Editing a minibinder against a YorD domain-containing protein

The surface covered by this binder had two parts: a stretch of strands and loops near the target's N-terminus, mixing aromatic and charged side chains, and one face of a helix further along, rich in alanine, leucine and methionine. The target was the bacteriophage SP-beta YorD domain-containing protein from Schleiferilactobacillus harbinensis, possibly just one domain of it. The 71-residue minibinder met it with a helix, three strands and their loops. All structures and binding effects here are model predictions, and experiments might show something different.

Target sequence: MAETDTYKQVFMTYPVQQQDGNFYHIDYVPQYVPVEYPKTTDPIPSELQGKIPKYDWQTSEWIDSQIDPTTAAITALQANAALLMAQFSMIKSTLTGLQKQVASLTNPATTTTTKEA

Starting binder: SLSLSEQGEIAIEIVRYLRRNRDPRLLRVYVGEVYPSRDGRRRYYSVAIEFAGASMYVLMSEEHYRELRRI

The two are predicted to dock like this:
Amino acid sequence: MAETDTYKQVFMTYPVQQQDGNFYHIDYVPQYVPVEYPKTTDPIPSELQGKIPKYDWQTSEWIDSQIDPTTAAITALQANAALLMAQFSMIKSTLTGLQKQVASLTNPATTTTTKEA
Amino acid sequence: SLSLSEQGEIAIEIVRYLRRNRDPRLLRVYVGEVYPSRDGRRRYYSVAIEFAGASMYVLMSEEHYRELRRI
Repeated sequence: MAETDTYKQVFMTYPVQQQDGNFYHIDYVPQYVPVEYPKTTDPIPSELQGKIPKYDWQTSEWIDSQIDPTTAAITALQANAALLMAQFSMIKSTLTGLQKQVASLTNPATTTTTKEA
Repeated sequence: SLSLSEQGEIAIEIVRYLRRNRDPRLLRVYVGEVYPSRDGRRRYYSVAIEFAGASMYVLMSEEHYRELRRI
């Protein structure tokens, strides 16, 4: 039953800009857990598309942080690229390992080939 | 949208790969919050995986967290 428990996506909010240029990160909590400060389920309004949103706990709403979106976009792209590169490295390593296994099955004389890092 | 199980498996494989290769982009892995399951018999772990320039946040089942710890 625990493995079938559902979860909900929440925003973990911050008063200061994070490494990725945002004032929040996406977090996940079990569905039954109450969501309260410093986390919110309030959606970011479409009016803030293209802006850097920040959650104002005094008004309980997302506001425009007035940070330059170009700088924040570069930061976010760098963060996404780092994550994607890690994922691609994992996939590439798995594929390389499979290719070596296939080569080993078709060319027995090459079974002494040293592996590469 | 990925299931909780799928997210945990991806996170484990990323950490396993980076640690196996001693990749310097992996900075640290830590637990933020721990939640009891609905019946109180198991726990879910909020895990942060910090890379250079990025972070990944995953809610892990107890089983996946134990596997992550063994890496």

Each step edited the binder and was compared with the current lead, meaning the best design up to that point.

Step 1. Y44S+F51L+A52I gave a binder predicted to be looser than the current lead, which was the starting design. On the binder's second strand, Y44 had hydrogen-bonded to target D5 and the A2 backbone while resting against both residues and P30. F51 had lain against L83 and A86 of the target helix, and loop residue A52 had only grazed target A82. The variant could not be placed reliably, so its new contacts were unknown. Shrinking two interface aromatics at once was a plausible cause, but no single edit could be blamed.

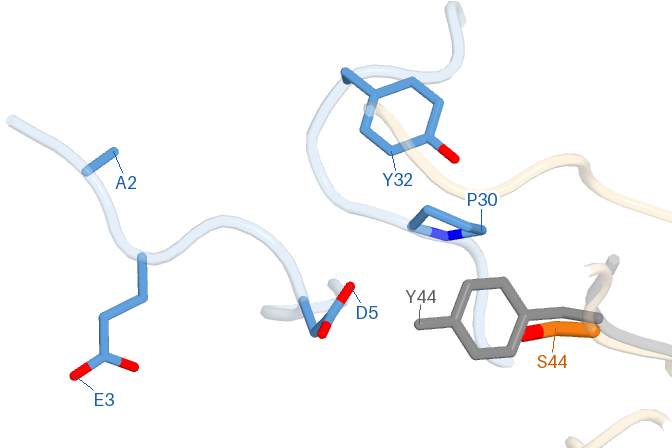
Y44S near target A2, E3, D5, P30 and Y32, with the old side chain in gray, the new one in orange and target residues in blue. Throughout, dashed lines are the polar contacts of just the one model drawn; a bond that most other predictions lack is treated as absent in the text.

Step 2. In our computational screen, L59M was predicted to weaken binding. L59, on the binder's third strand, had sat against target Y28, V29 and P30, a largely nonpolar patch. Methionine is also hydrophobic, but it is longer, unbranched and more flexible, and may have filled that spot less neatly. With no dependable pose for the variant, this remained a guess, and the starting design stayed.

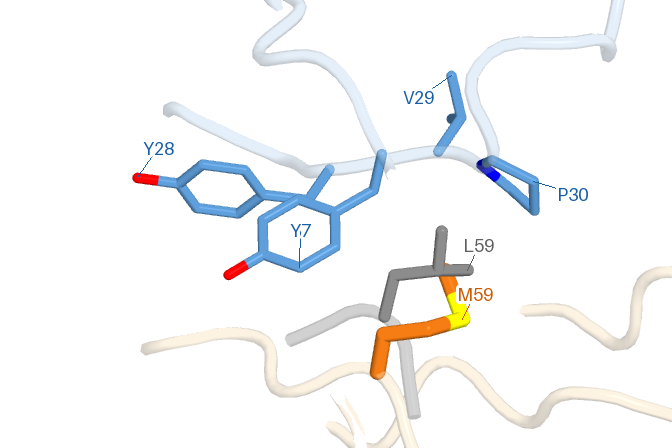
L59M beside target Y7, Y28, V29 and P30.

Step 3. S37Y+Y57K+L59Q versus the current lead: predicted much weaker. Loop residue S37 had made only glancing contact with target D5 and Y32. On the third strand, Y57 had leaned on target H25, and L59 on the Y28 to P30 patch. Again no trustworthy pose emerged. A polar amide facing a greasy patch, a charge in place of a ring and extra bulk in the loop could each have contributed, and all three edits were dropped.

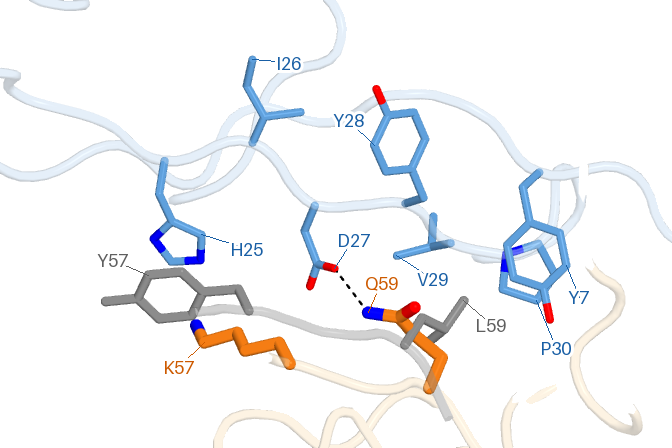
L59Q and Y57K, with target Y7 and the stretch from H25 to P30.

Step 4. With G32S+Y57H, the modelled binder was likely tighter than the current lead. Position 32, on the first strand, had no lasting target contact as glycine or serine. H57 kept the tyrosine's packing against target H25 and added a hydrogen bond to it, which a smaller ring bearing two nitrogens is well equipped to do. Elsewhere, binder S46 gained a hydrogen bond to target D27, and binder Y17 lost touch with target S93. The new polar contacts may explain the gain, though an indirect effect of S32 could not be excluded. Both edits were carried forward.

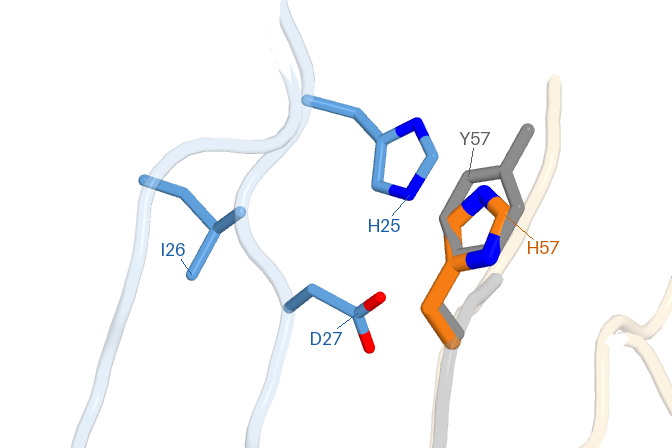
Y57H next to target H25, I26 and D27.

Step 5. The screen predicted that Y35I+S37F+L59Y would weaken binding severely. Y35, on the binder's first strand, had covered target V29, P30 and V33 and hydrogen-bonded to target K39. Isoleucine offers neither the flat ring nor the hydroxyl. The other edits put large aromatics where S37 had brushed target Y32 and where L59 had met target Y28, V29 and P30. Lost contact and crowding were both possible, but the variant had no reliable pose to tell them apart. The lead was unchanged.

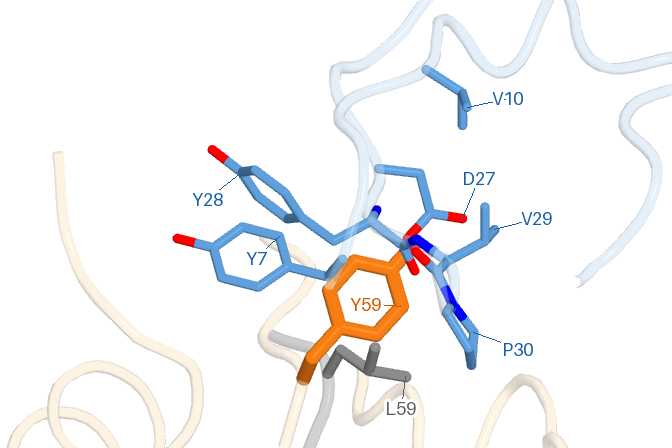
L59Y, with the variant laid onto the earlier design's pose, among target Y7, V10 and D27 to P30.

Step 6. Q7L+A54T against the current lead: about equivalent in the prediction. Q7, in the binder's helix, had hydrogen-bonded to target Y7, whereas leucine made no consistent contact. On the third strand, T54 touched target A79 just as alanine had. Unless the two edits offset each other, the Q7 hydrogen bond was worth little and position 54 had room for a slightly larger side chain. Neither edit was kept.

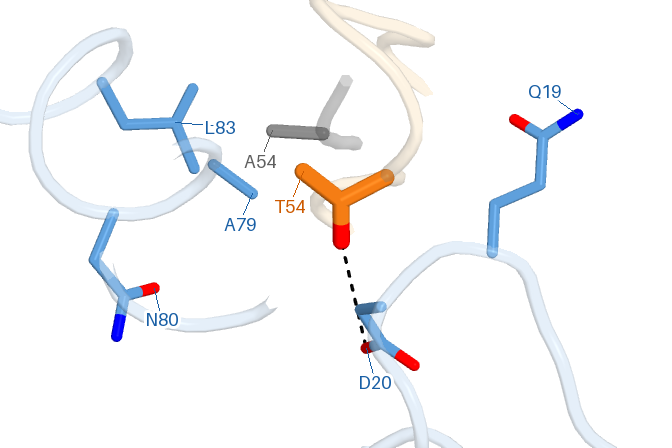
A54T with target Q19, D20, A79, N80 and L83.

Step 7. L59M, now made on the step 4 design, was predicted to leave the binder looser than the current lead. This time there was a pose to inspect. Leucine had contacted target Y28, V29 and P30, while methionine reached Y7 and Y28 and let go of the other two. Binder Y44 picked up packing and a hydrogen bond with target E3, and binder I14 lost target Q87. The new contacts apparently did not make up for the altered fit, and leucine stayed.

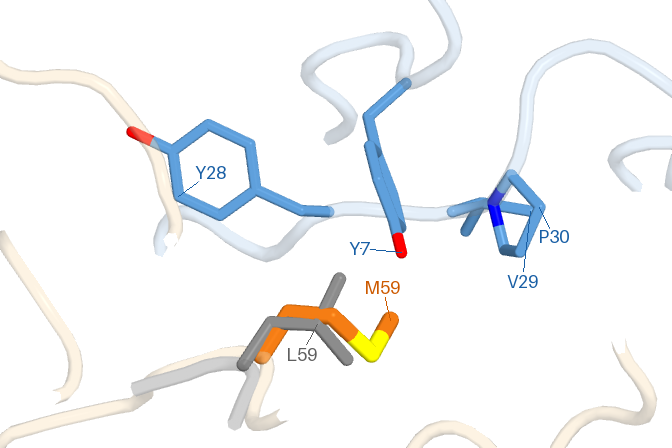
L59M and the surrounding target residues Y7, Y28, V29 and P30.

Step 8. In the computational screen, R38K+S55I+H57S was predicted to strengthen binding. In the loop, K38 kept the arginine's packing and backbone hydrogen bond with target Y32, and added a backbone hydrogen bond with target D5. On the third strand, S55 had scarcely reached target L83, but I55 packed against target H25. S57 still hydrogen-bonded to H25 and now rested on target D27, while binder L59 lost target Y28. One reading is that two residues now shared the histidine's job, with isoleucine supplying nonpolar surface and serine the hydrogen bond. The credit could not be divided, and all three edits entered the lead.

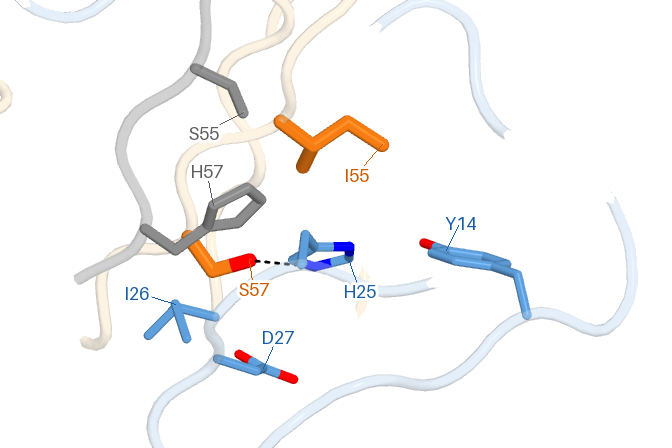
H57S and S55I near target Y14, H25, I26 and D27.

Step 9. Q7H compared with the current lead: predicted to be about the same. In this design, binder Q7 lay against target Y7 without the earlier hydrogen bond, and histidine settled against target Y28 instead. Trading one tyrosine for another seemed to make little difference, consistent with the tolerance suggested by step 6. Glutamine was retained.

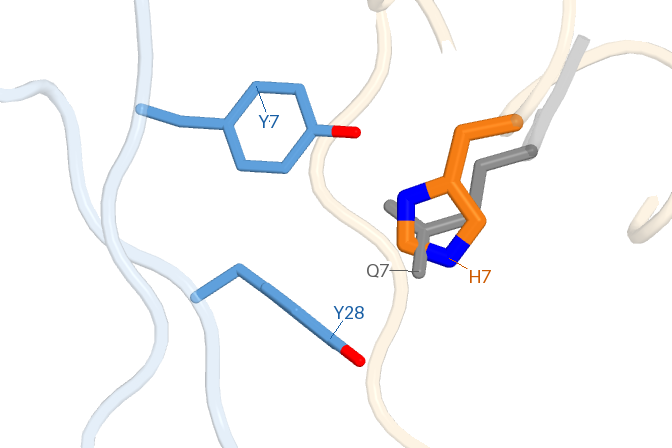
Q7H with target Y7 and Y28.

Step 10. Q7H+L59M produced a binder that was likely looser than the current lead, going by the prediction. Binder position 7 went from touching target Y7 to having no stable contact. M59 kept the leucine's contacts with target V29 and P30 and added Y28. Since Q7H alone had been neutral on this same lead, methionine was the likelier culprit, although its contacts did not show why. Touching more of the target was no guarantee of a better fit, and the pair was discarded.

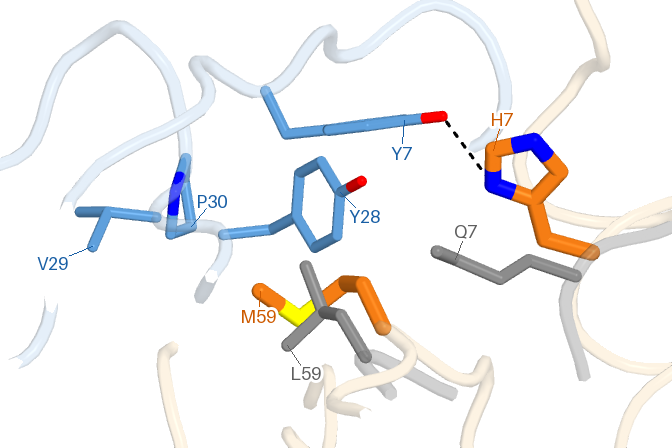
L59M and Q7H alongside target Y7, Y28, V29 and P30.

Step 11. Our screen predicted that Y35H would weaken binding sharply. Histidine still lay on target V29, P30 and V33, but the tyrosine's hydrogen bond to target K39 was gone. Binder K38 and Y44 both lost their hydrogen bonds with target D5, and Y44 its packing there too. Binder E33 ended up near target D27, placing two negative charges together. New contacts from binder A52 to target A79 and binder L59 to target Y28 did not compensate. This single edit suggested that tyrosine's larger ring and longer reach helped seat the whole region, so Y35 stayed.

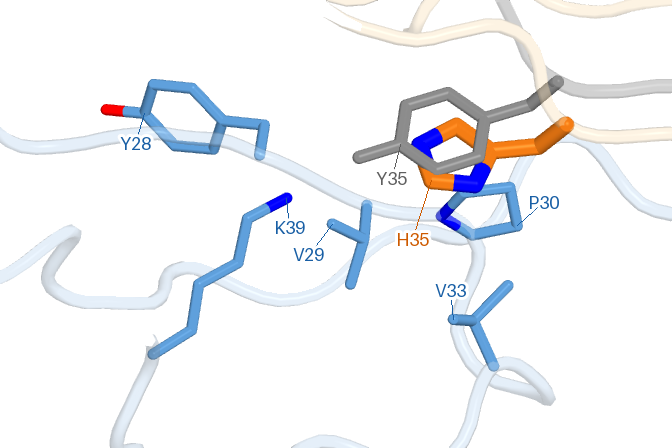
Y35H with target Y28, V29, P30, V33 and K39.

Step 12. K38R+S46A versus the current lead: weaker, as modelled. Arginine reproduced the lysine's contacts with target D5 and Y32, which made sense given that the hydrogen bonds involved backbone. On the second strand, A46 lacked the hydroxyl that had bonded to target D27 and made no regular contact. Binder S57 gained a hydrogen bond to the backbone of target I26. The missing serine hydroxyl was the more natural explanation, though it was not tested alone. Neither edit was adopted.

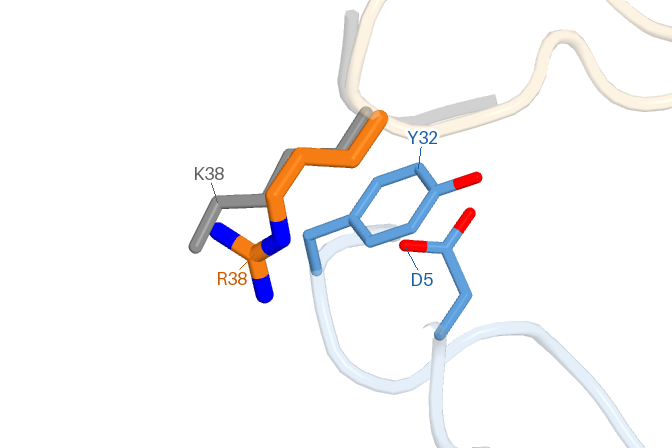
K38R beside target D5 and Y32.

Step 13. I10F+S57G was predicted to make the binder far looser than the current lead. In the binder's helix, I10 had just skimmed target M90, while F10 pressed against Q87 and M90. G57 gave up the serine's hydrogen bond to target H25 and its packing on D27, leaving a backbone-to-backbone hydrogen bond with target I26. Glycine often destabilizes strands, and phenylalanine may have crowded the two helices. Either could have caused the drop, and both were rejected.

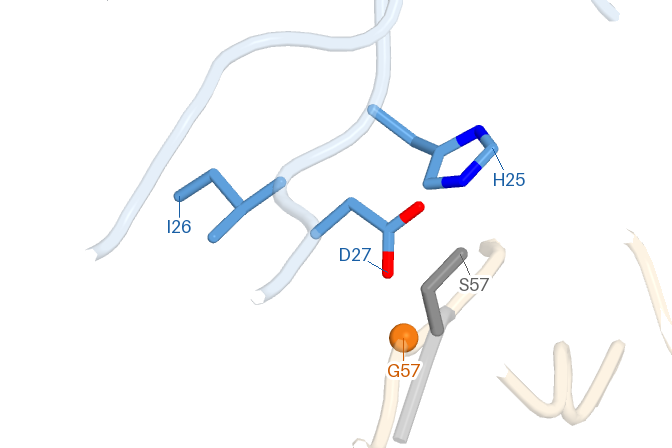
S57G next to target H25, I26 and D27.

Step 14. In the screen, I10V+S37Q was predicted to weaken binding. The shorter V10 lost isoleucine's faint contact with target M90, and Q37 grazed only target Y32 where serine had grazed D5 as well. The larger changes were nearby: binder K38 and Y44 lost their hydrogen bonds with target D5, and Y44 traded packing on D5 for target P30. As in step 11, losing D5 accompanied a poorer prediction. The longer side chain at 37 may have disturbed the loop, but it was not isolated, and the lead stood.

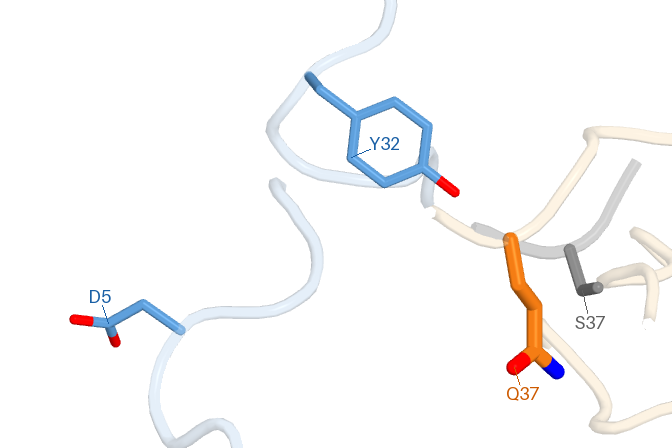
S37Q near target D5 and Y32.

Step 15. A52G against the current lead: essentially equivalent by prediction. This binder loop position had no persistent target contact as alanine and only brushed target A79 as glycine. Binder L59 regained target Y28 with no evident benefit. A methyl group that was not engaging the target was presumably cheap to remove, but the edit was not carried forward.

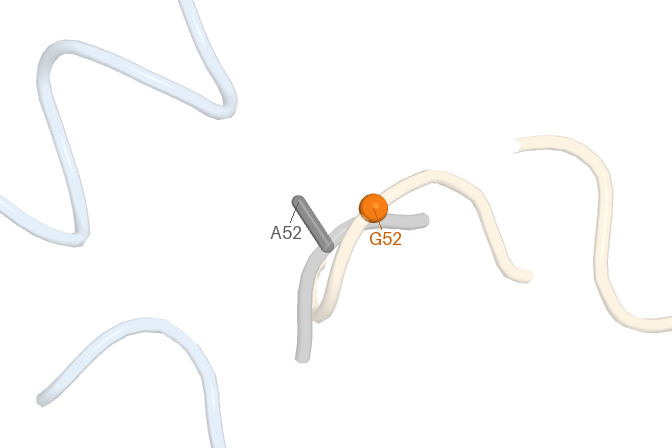
A52G, with no target residue close enough to be drawn.

Step 16. L59M, made alone on the step 8 design, was again predicted to be looser than the current lead. Methionine held only target P30, where leucine had held V29 and P30, and binder L4 lost target Y7. Across the posed variants, methionine had found different partners each time, yet the predicted outcome was always worse. That fitted the idea that this patch preferred leucine's compact, branched shape, and L59 remained.

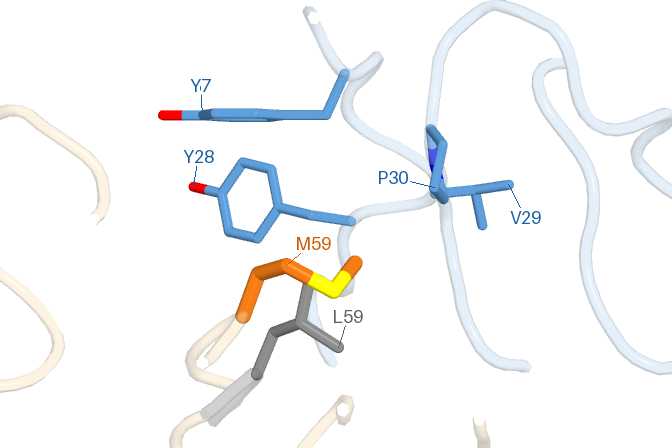
L59M facing target Y7, Y28, V29 and P30.

Step 17. Our computational screen predicted that I14L would strengthen binding. In this lead, I14 of the binder's helix had made only marginal contact with target Q87. Leucine lay against A82, L83 and A86 on the target helix. Binder Y17 also gained target M85, and binder F51 gained target Q78. Leucine has the same atoms as isoleucine but branches one carbon further out and suits a helix better, which probably let it nestle against the surface left open by the small alanines. I14L joined the lead.

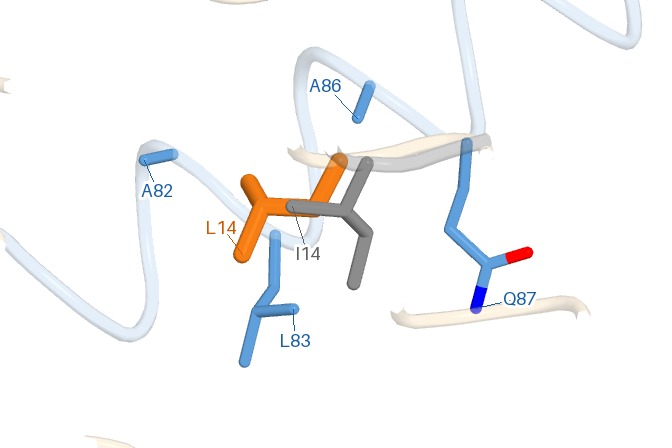
I14L with target A82, L83, A86 and Q87.

Step 18. F51L versus the current lead: predicted weaker. Binder F51 had spanned target Q78, A79 and A82, whereas leucine touched A82 and A86. Binder L14 shifted from target A82 and L83 to Q87 and M90, and target M90 exchanged binder E13 for Y17. The broad ring seemed to help hold the target helix in the position that suited L14. This edit might also have contributed to the loss in step 1. Phenylalanine was kept.

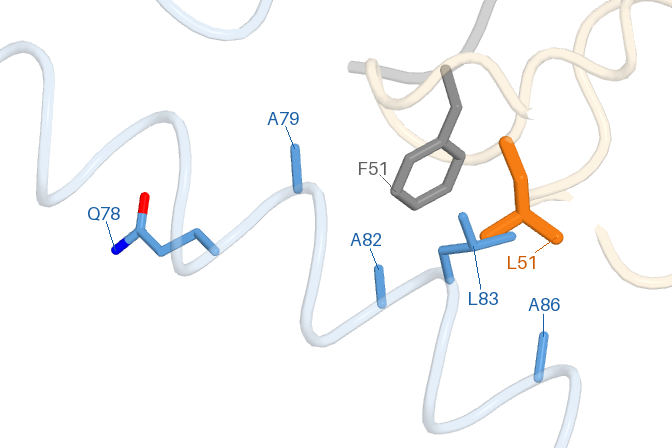
F51L along target Q78, A79, A82, L83 and A86.

The best design overall was the one from step 17, carrying I14L+G32S+R38K+S55I+Y57S relative to the start. It was predicted to bind far better than the starting design, and its interface was modelled with confidence.

Final binder: SLSLSEQGEIAIELVRYLRRNRDPRLLRVYVSEVYPSKDGRRRYYSVAIEFAGAIMSVLMSEEHYRELRRI

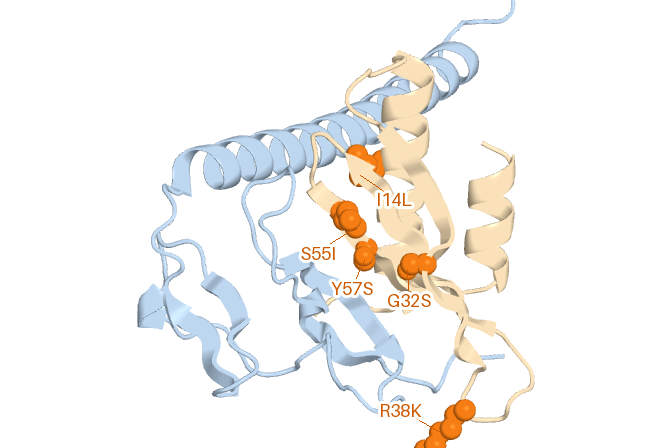
The whole final complex, with the target in pale blue, the binder in pale orange and side chains that differ from the start as orange spheres.

On the target helix, the predictions favored hydrophobic side chains of the right shape: binder L14 against A82, L83 and A86, and the F51 ring against Q78, A79 and A82, with binder Y17 alongside at M85, A86 and S89. Around target V29, P30 and V33, they favored tyrosine at binder position 35 and leucine at 59. Target H25 and D27 were best served by binder I55 for packing and the small hydroxyl residues S46 and S57, although that evidence came from combined edits. Binder K38 and Y44 held the end near target D5 and Y32, and the D5 hydrogen bonds looked worth protecting.

The clearest things to avoid, according to the predictions, were histidine at binder position 35, methionine at 59 and leucine at 51. Larger residues at 37, alanine at 46, glycine at 57 and either replacement at 10 were suspect, but appeared only alongside other edits. Positions 7, 52 and 54 tolerated the modest changes tried in steps 6, 9 and 15, with no predicted gain.